# Binder substitutions against a SurA N-terminal domain-containing protein

The target is a SurA N-terminal domain-containing protein from unclassified Pelagibacteraceae.

Target sequence: MKIIKIIFSFILISITQVSTQEFRPLVTINNRIITNYDLLLEIKTLEFLNDVKINDKQQPIILQQMINEKIKEIELKNYKLSVSDALIVKKLNLSLQKKNKLITKDIKDNIKNKIILQDKWNKLINLKYSQQLYVNTDEINQMIKSKNLKEKDREKIISIEKNKKLNIYSKTFFNQIKVKYLIKYL

Starting minibinder: MSKRERLKEEFREKLEDIKENGDDASEIAALKDVFEDMQDDINGDDDEDEEDVIAVYQEMMNELMSK

This is the structural model for those sequences.
């Protein structure tokens, strides 16, 4: 009975994108919820940002990304991190650059929330892994030599390497904390 | 009054408290906020209350979407 309900709920996620927008809770993460309306908004947001159409086969992947984002959102409540308004405006304007379609308020707000989430998460990773994120002179010198790069690009190379390390430790920390969260497909 | 009816009335009371300054564009967000507040109030030992609050949330959203 419960196994059948879980499988049926996963199938319904795919089916409800075709139907009349009947409201359906999809997933809980602890005491938080993702609904089919949240998924629809996310799909429309991604279609807007990437100028693509998203088919039904991509929806389970998008739902998993939303679950991961919700986990990060809940985890970040344990920390007092802030995002500057100027940064939000700058990144929002970059996301809207060269778009031919009018943006709706709900898509715009969703993009703002994604910008805030990503900035806070990166700040948290910088806070927790500051020593591991340091790119020392020897490391950069070895990269310039071994990859035949130009010395004049040193600061750009440092930035690229720091971003690579940031991505690695973001995944490391996420994998450590995700076990704390109870995910229930409805 | 049944358990489901008590939960639905509590849901409506919390919704009214949040909506004092809201407009129609914020009502979907307000319903979700009430759901999460009610879920935070549930003792972790009561799975039936969790399911009932989810069901009330679904009922309240379906009523909103039908109007």

All structures and binding outcomes here are computed predictions, and none comes from an experiment.

## The helices facing target F23 and R32

What does M61A do in binder helix 3? Predicted affinity is higher, and this design becomes the reference, the one on which new substitutions are made and judged. Alanine packs against target F23 as methionine did, while binder N62 and M65 now reach that ring too. The smaller side chain probably lets its neighbours settle around the phenylalanine.

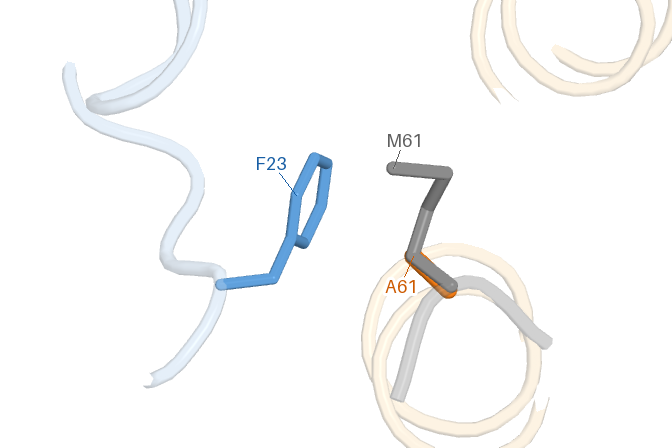
M61A beside target F23, with the old side chain in gray, the new one in orange and the target in blue. The close-ups each come from a single predicted structure, whose polar contacts are dashed; the text counts only contacts that most of the models share.

How does E36G fare in helix 2? It brings a large predicted loss and is dropped. Binder E36 lies against target R32 and forms a salt bridge with it, whereas glycine only grazes target N31 and I33. The binder shifts, gaining contacts with target F23 and T35, but its D40 loses a salt bridge to target R32 and its K32 loses a hydrogen bond to the backbone of target I33. Both the missing charge and glycine's tendency to loosen helices may contribute.

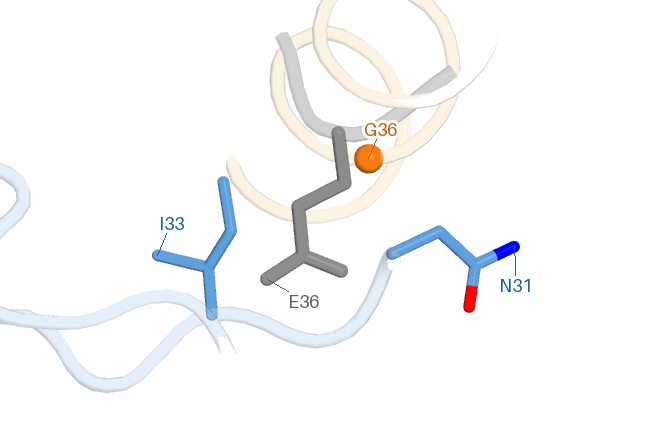
E36G near target N31 and I33, with the old binder laid onto the new pose.

What follows from N62S in helix 3? The design is inferior by the score, so N62 stays. Asparagine rests on target F23 and hydrogen-bonds to its backbone, while the shorter serine hardly reaches it. Binder Q58 also loses its hydrogen bond to that backbone, and binder I54 leaves target P25. The cost may lie in this wider loosening along the target loop.

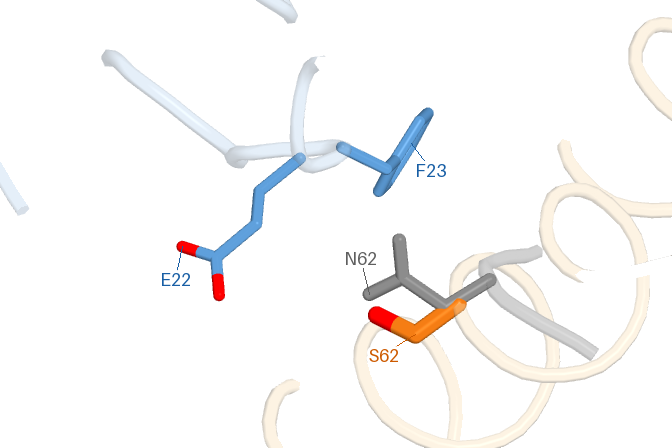
N62S beside target E22 and F23.

What happens with M65D, near the end of helix 3? Predicted affinity is far lower, and the reference stands. Methionine packs against target F23 and Y37, but with aspartate the binder cannot be placed reliably. A short, charged side chain is probably a poor partner for two aromatic rings, since it would shed water without finding an opposite charge.

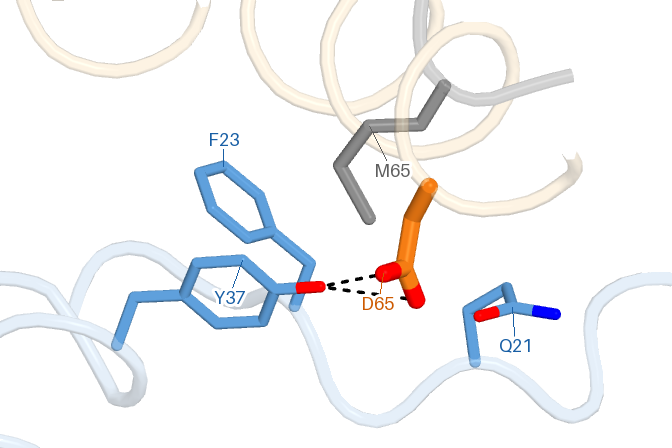
M65D with target Q21, F23 and Y37.

## Around target N31, D38 and K184

How does the design respond to Q39M in helix 2? There is a predicted gain, and M39 joins the reference. Both side chains pack against target N31, and binder K32 loses its hydrogen bond to the backbone of target I33. These contacts do not explain the gain, though methionine may be easier to bury than a polar amide.

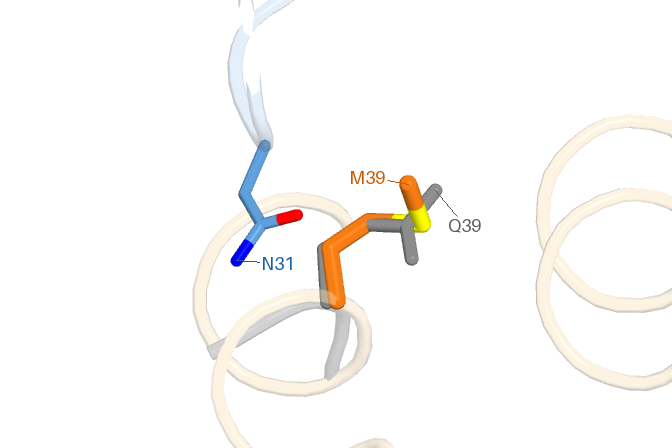
Q39M beside target N31.

What do I28L, K32R, D47E and M65L do together? The combination is superior by the score, and all four carry forward. In helix 2, L28 brushes target F23, where isoleucine had no steady contact. Binder R32 keeps lysine's salt bridge to target D38, remains near the like charge of target K70, and restores the hydrogen bond to the backbone of target I33.

In helix 3, E47 forms a salt bridge with target K184 that D47 lacked, and L65 takes over methionine's packing against target F23 and Y37. The added polar contacts could help, but this round cannot assign credit to any one substitution.

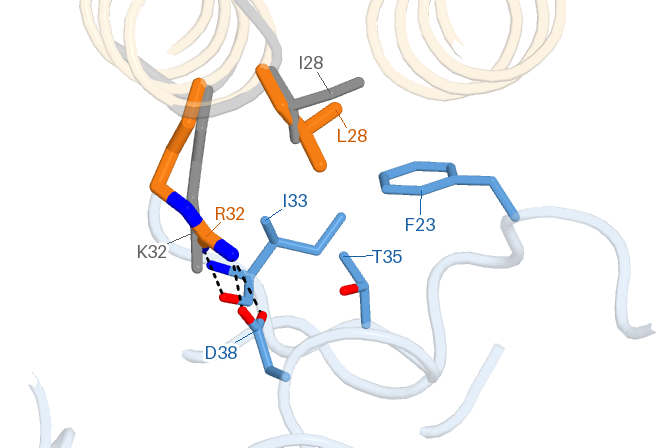
K32R and I28L with target F23, I33, T35 and D38.

## The target's E22–P25 loop and Y37

What comes of combining E47V, Y57F, N62K and L65I in helix 3? Predicted affinity is lower, and none is kept. V47 gives up the salt bridge to target K184. K62 gains one with target E22 but loses asparagine's packing and backbone hydrogen bond at target F23, and binder Q58 also stops packing on that ring. F57 still meets target F23 and I33, and I65 still meets target F23 and Y37. Thinner coverage of F23 is a possible cause, although the four effects cannot be separated.

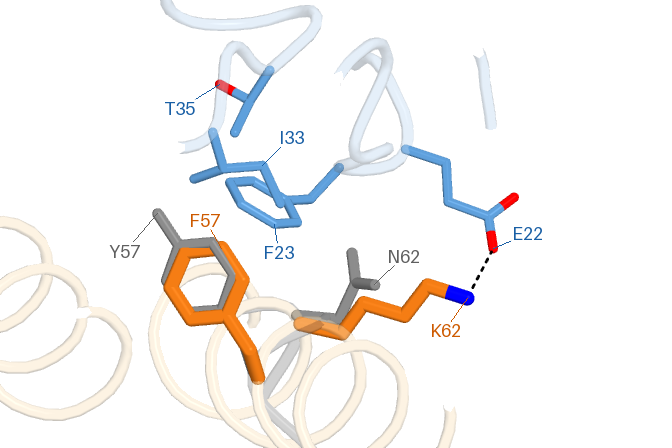
Y57F and N62K with target E22, F23, I33 and T35.

Where does Q58E in helix 3 leave the design? It is about level by the score, and Q58 remains. Glutamate keeps the contact with target P25 but loses both the packing on target F23 and the hydrogen bond to its backbone. Those two glutamine contacts therefore appear dispensable in this setting.

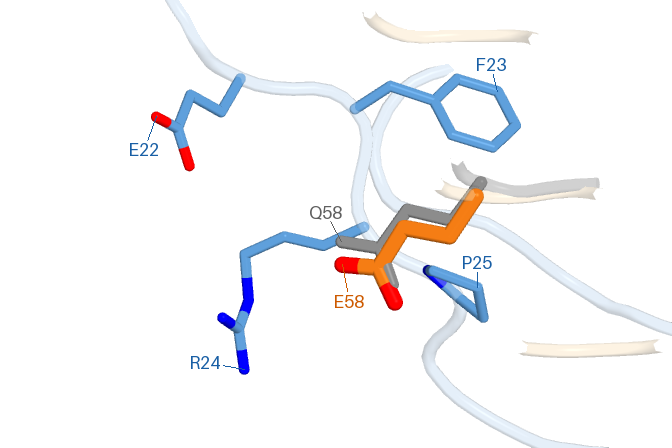
Q58E beside target E22, F23, R24 and P25.

What is the effect of L28A, F35S, E36P and L65S, spread over helices 2 and 3? The predicted loss is large, and the set is discarded. No dependable bound arrangement emerges. In the reference, L28 skims target F23, F35 covers target I33, E36 pairs with target R32, and L65 lies against target F23 and Y37. The serines remove hydrophobic surface, while proline removes a charge and may distort helix 2. The earlier losses at positions 36 and 65 make those two plausible contributors.

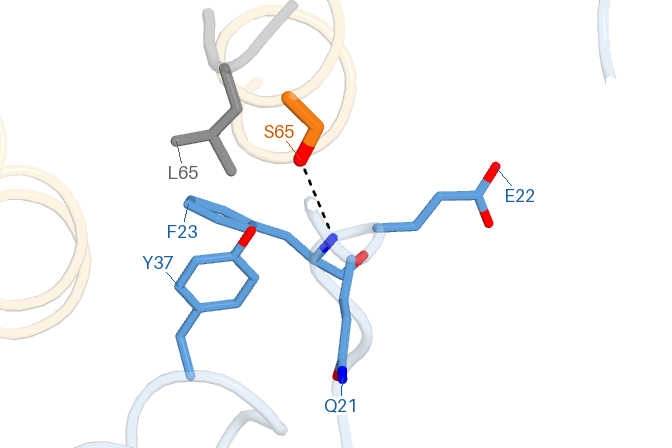
L65S with target Q21, E22, F23 and Y37.

## The margins of the interface

What does D33E do in helix 2? Predicted affinity is essentially unchanged, so the reference keeps D33. Neither acid makes a lasting contact with the target, which probably explains why the extra length matters little.

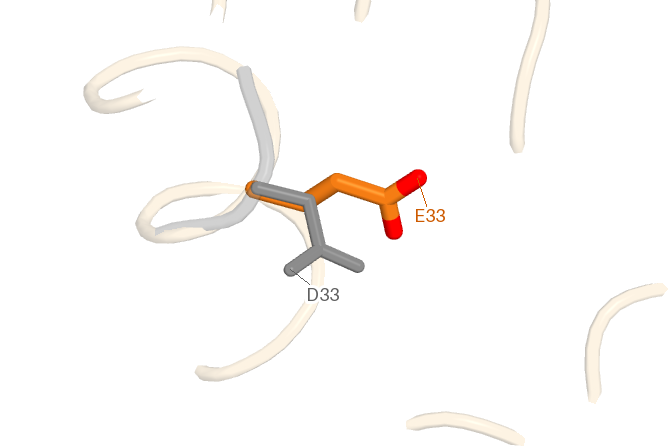
D33E, with no target residue close enough to be drawn.

How do I18L, L28I, D33E and E47D fare as a group? They give neither a clear predicted gain nor a loss, and are not adopted. Binder positions 18, in helix 1, and 33 have no steady target partner before or after. I28 packs on target Y37, and D47 lacks the bridge to target K184. Elsewhere, binder Y57 picks up target T35 while binder Q58 stops packing on target F23. These changes may offset one another, or each may be minor.

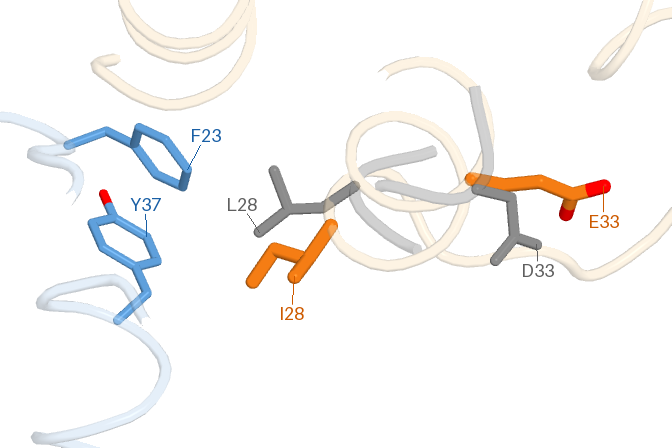
L28I and D33E with target F23 and Y37.

## The target's C-terminal end

What happens with I54V in helix 3? The design is comparable by the score, and I54 stays. Isoleucine contacts target P25, I33 and L186, while valine, one carbon smaller, keeps P25 and I33. Reaching L186 seems to add little.

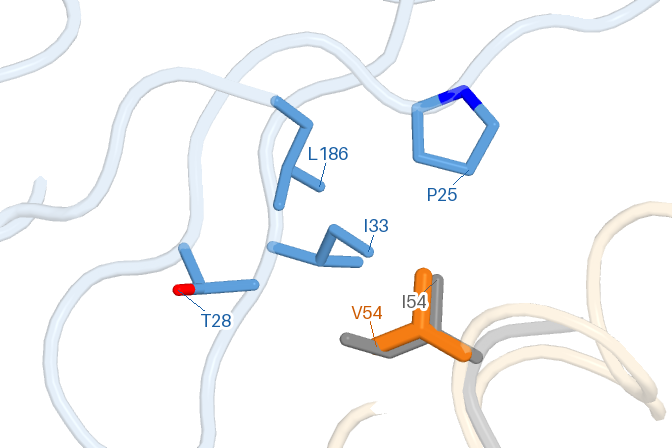
I54V among target P25, T28, I33 and L186.

What does E47D do alone? Predicted affinity holds about steady, and E47 is retained. This time the shorter acid in helix 3 also bridges to target K184. Because this reverses one substitution from round 6, it suggests that the gain there does not depend on glutamate at position 47.

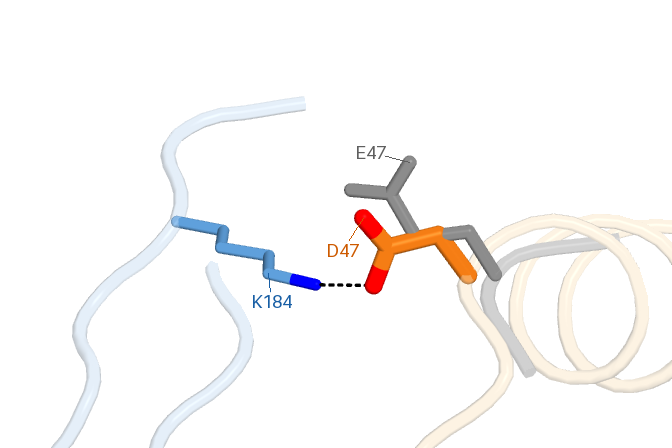
E47D beside target K184.

## Target D38 and the F23 backbone

How does R32K in binder helix 2 compare? It is roughly equivalent by the score, and the reference keeps arginine. Lysine makes the same salt bridge to target D38 and hydrogen bond to the backbone of target I33, and is no longer close to target K70. Binder L28 gains packing on target F23 as Q58 loses it, and binder Y57 meets target T35. Either positive side chain appears to serve.

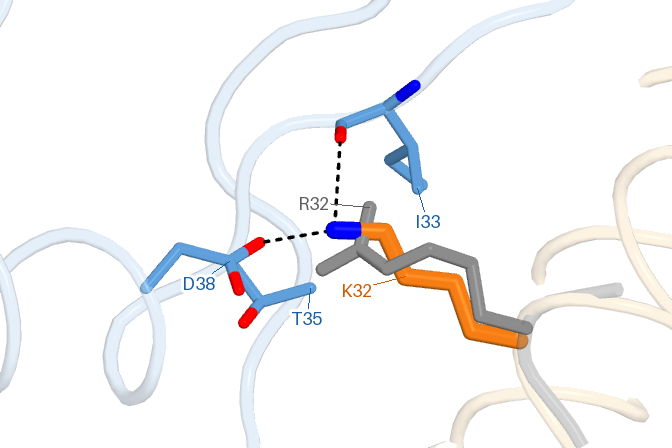
R32K with target I33, T35 and D38.

What does N62S do in the present reference? Predicted affinity is about the same, and N62 stays. Serine again makes only glancing contact with target F23, giving up the backbone hydrogen bond and the packing on target E22 and F23. Unlike in round 3, binder I54 and Q58 keep their contacts, which may be why the same substitution is now tolerated.

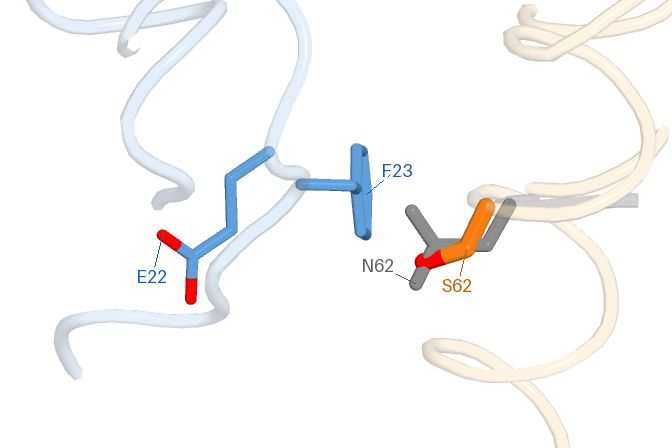
N62S next to target E22 and F23.

## The whole interface

The best design is the reference from round 6, carrying I28L, K32R, Q39M, D47E, M61A and M65L. Its predicted affinity is far higher than that of the starting design, and its interface is modelled with confidence.

Final sequence: MSKRERLKEEFREKLEDIKENGDDASELAALRDVFEDMMDDINGDDEEDEEDVIAVYQEMANELLSK

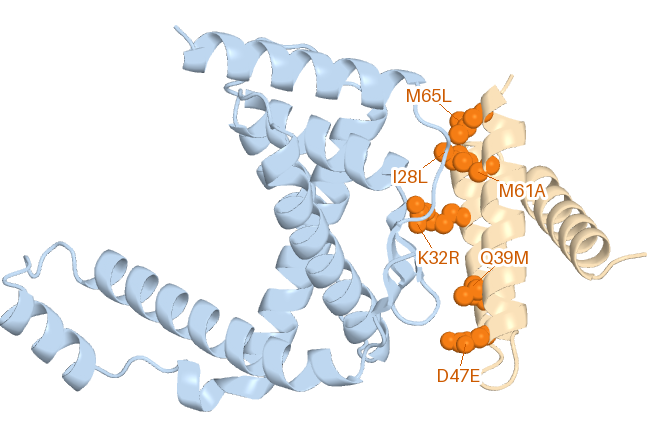
The final complex, with the target in pale blue, the binder in pale orange and the side chains that differ from the start as orange spheres.

On binder helix 3, the predictions favor a close, largely nonpolar fit around target F23 and Y37: a small alanine at 61 and a hydrophobic methionine or leucine at 65. Binder Y57 and F35 supply aromatic packing on target I33, though neither is tested alone. Position 54 accepts isoleucine or valine against target P25 and I33. Binder Q58 and N62 hydrogen-bond to the backbone of target F23, and the final design can spare either bond, but the variant that loses both fares worse.

On helix 2, the predictions favor glutamate at 36, which joins binder D40 in pairing with target R32, and methionine at 39 against target N31. Lysine or arginine at 32 complements target D38. Binder acids at 47 and 50 face target K184, although the bridge from 47 appears optional.

The choices to avoid, by these predictions, are glycine at 36 and aspartate at 65. Proline at 36 and serine at 35 or 65 are also suspect, though they are tested only in combination.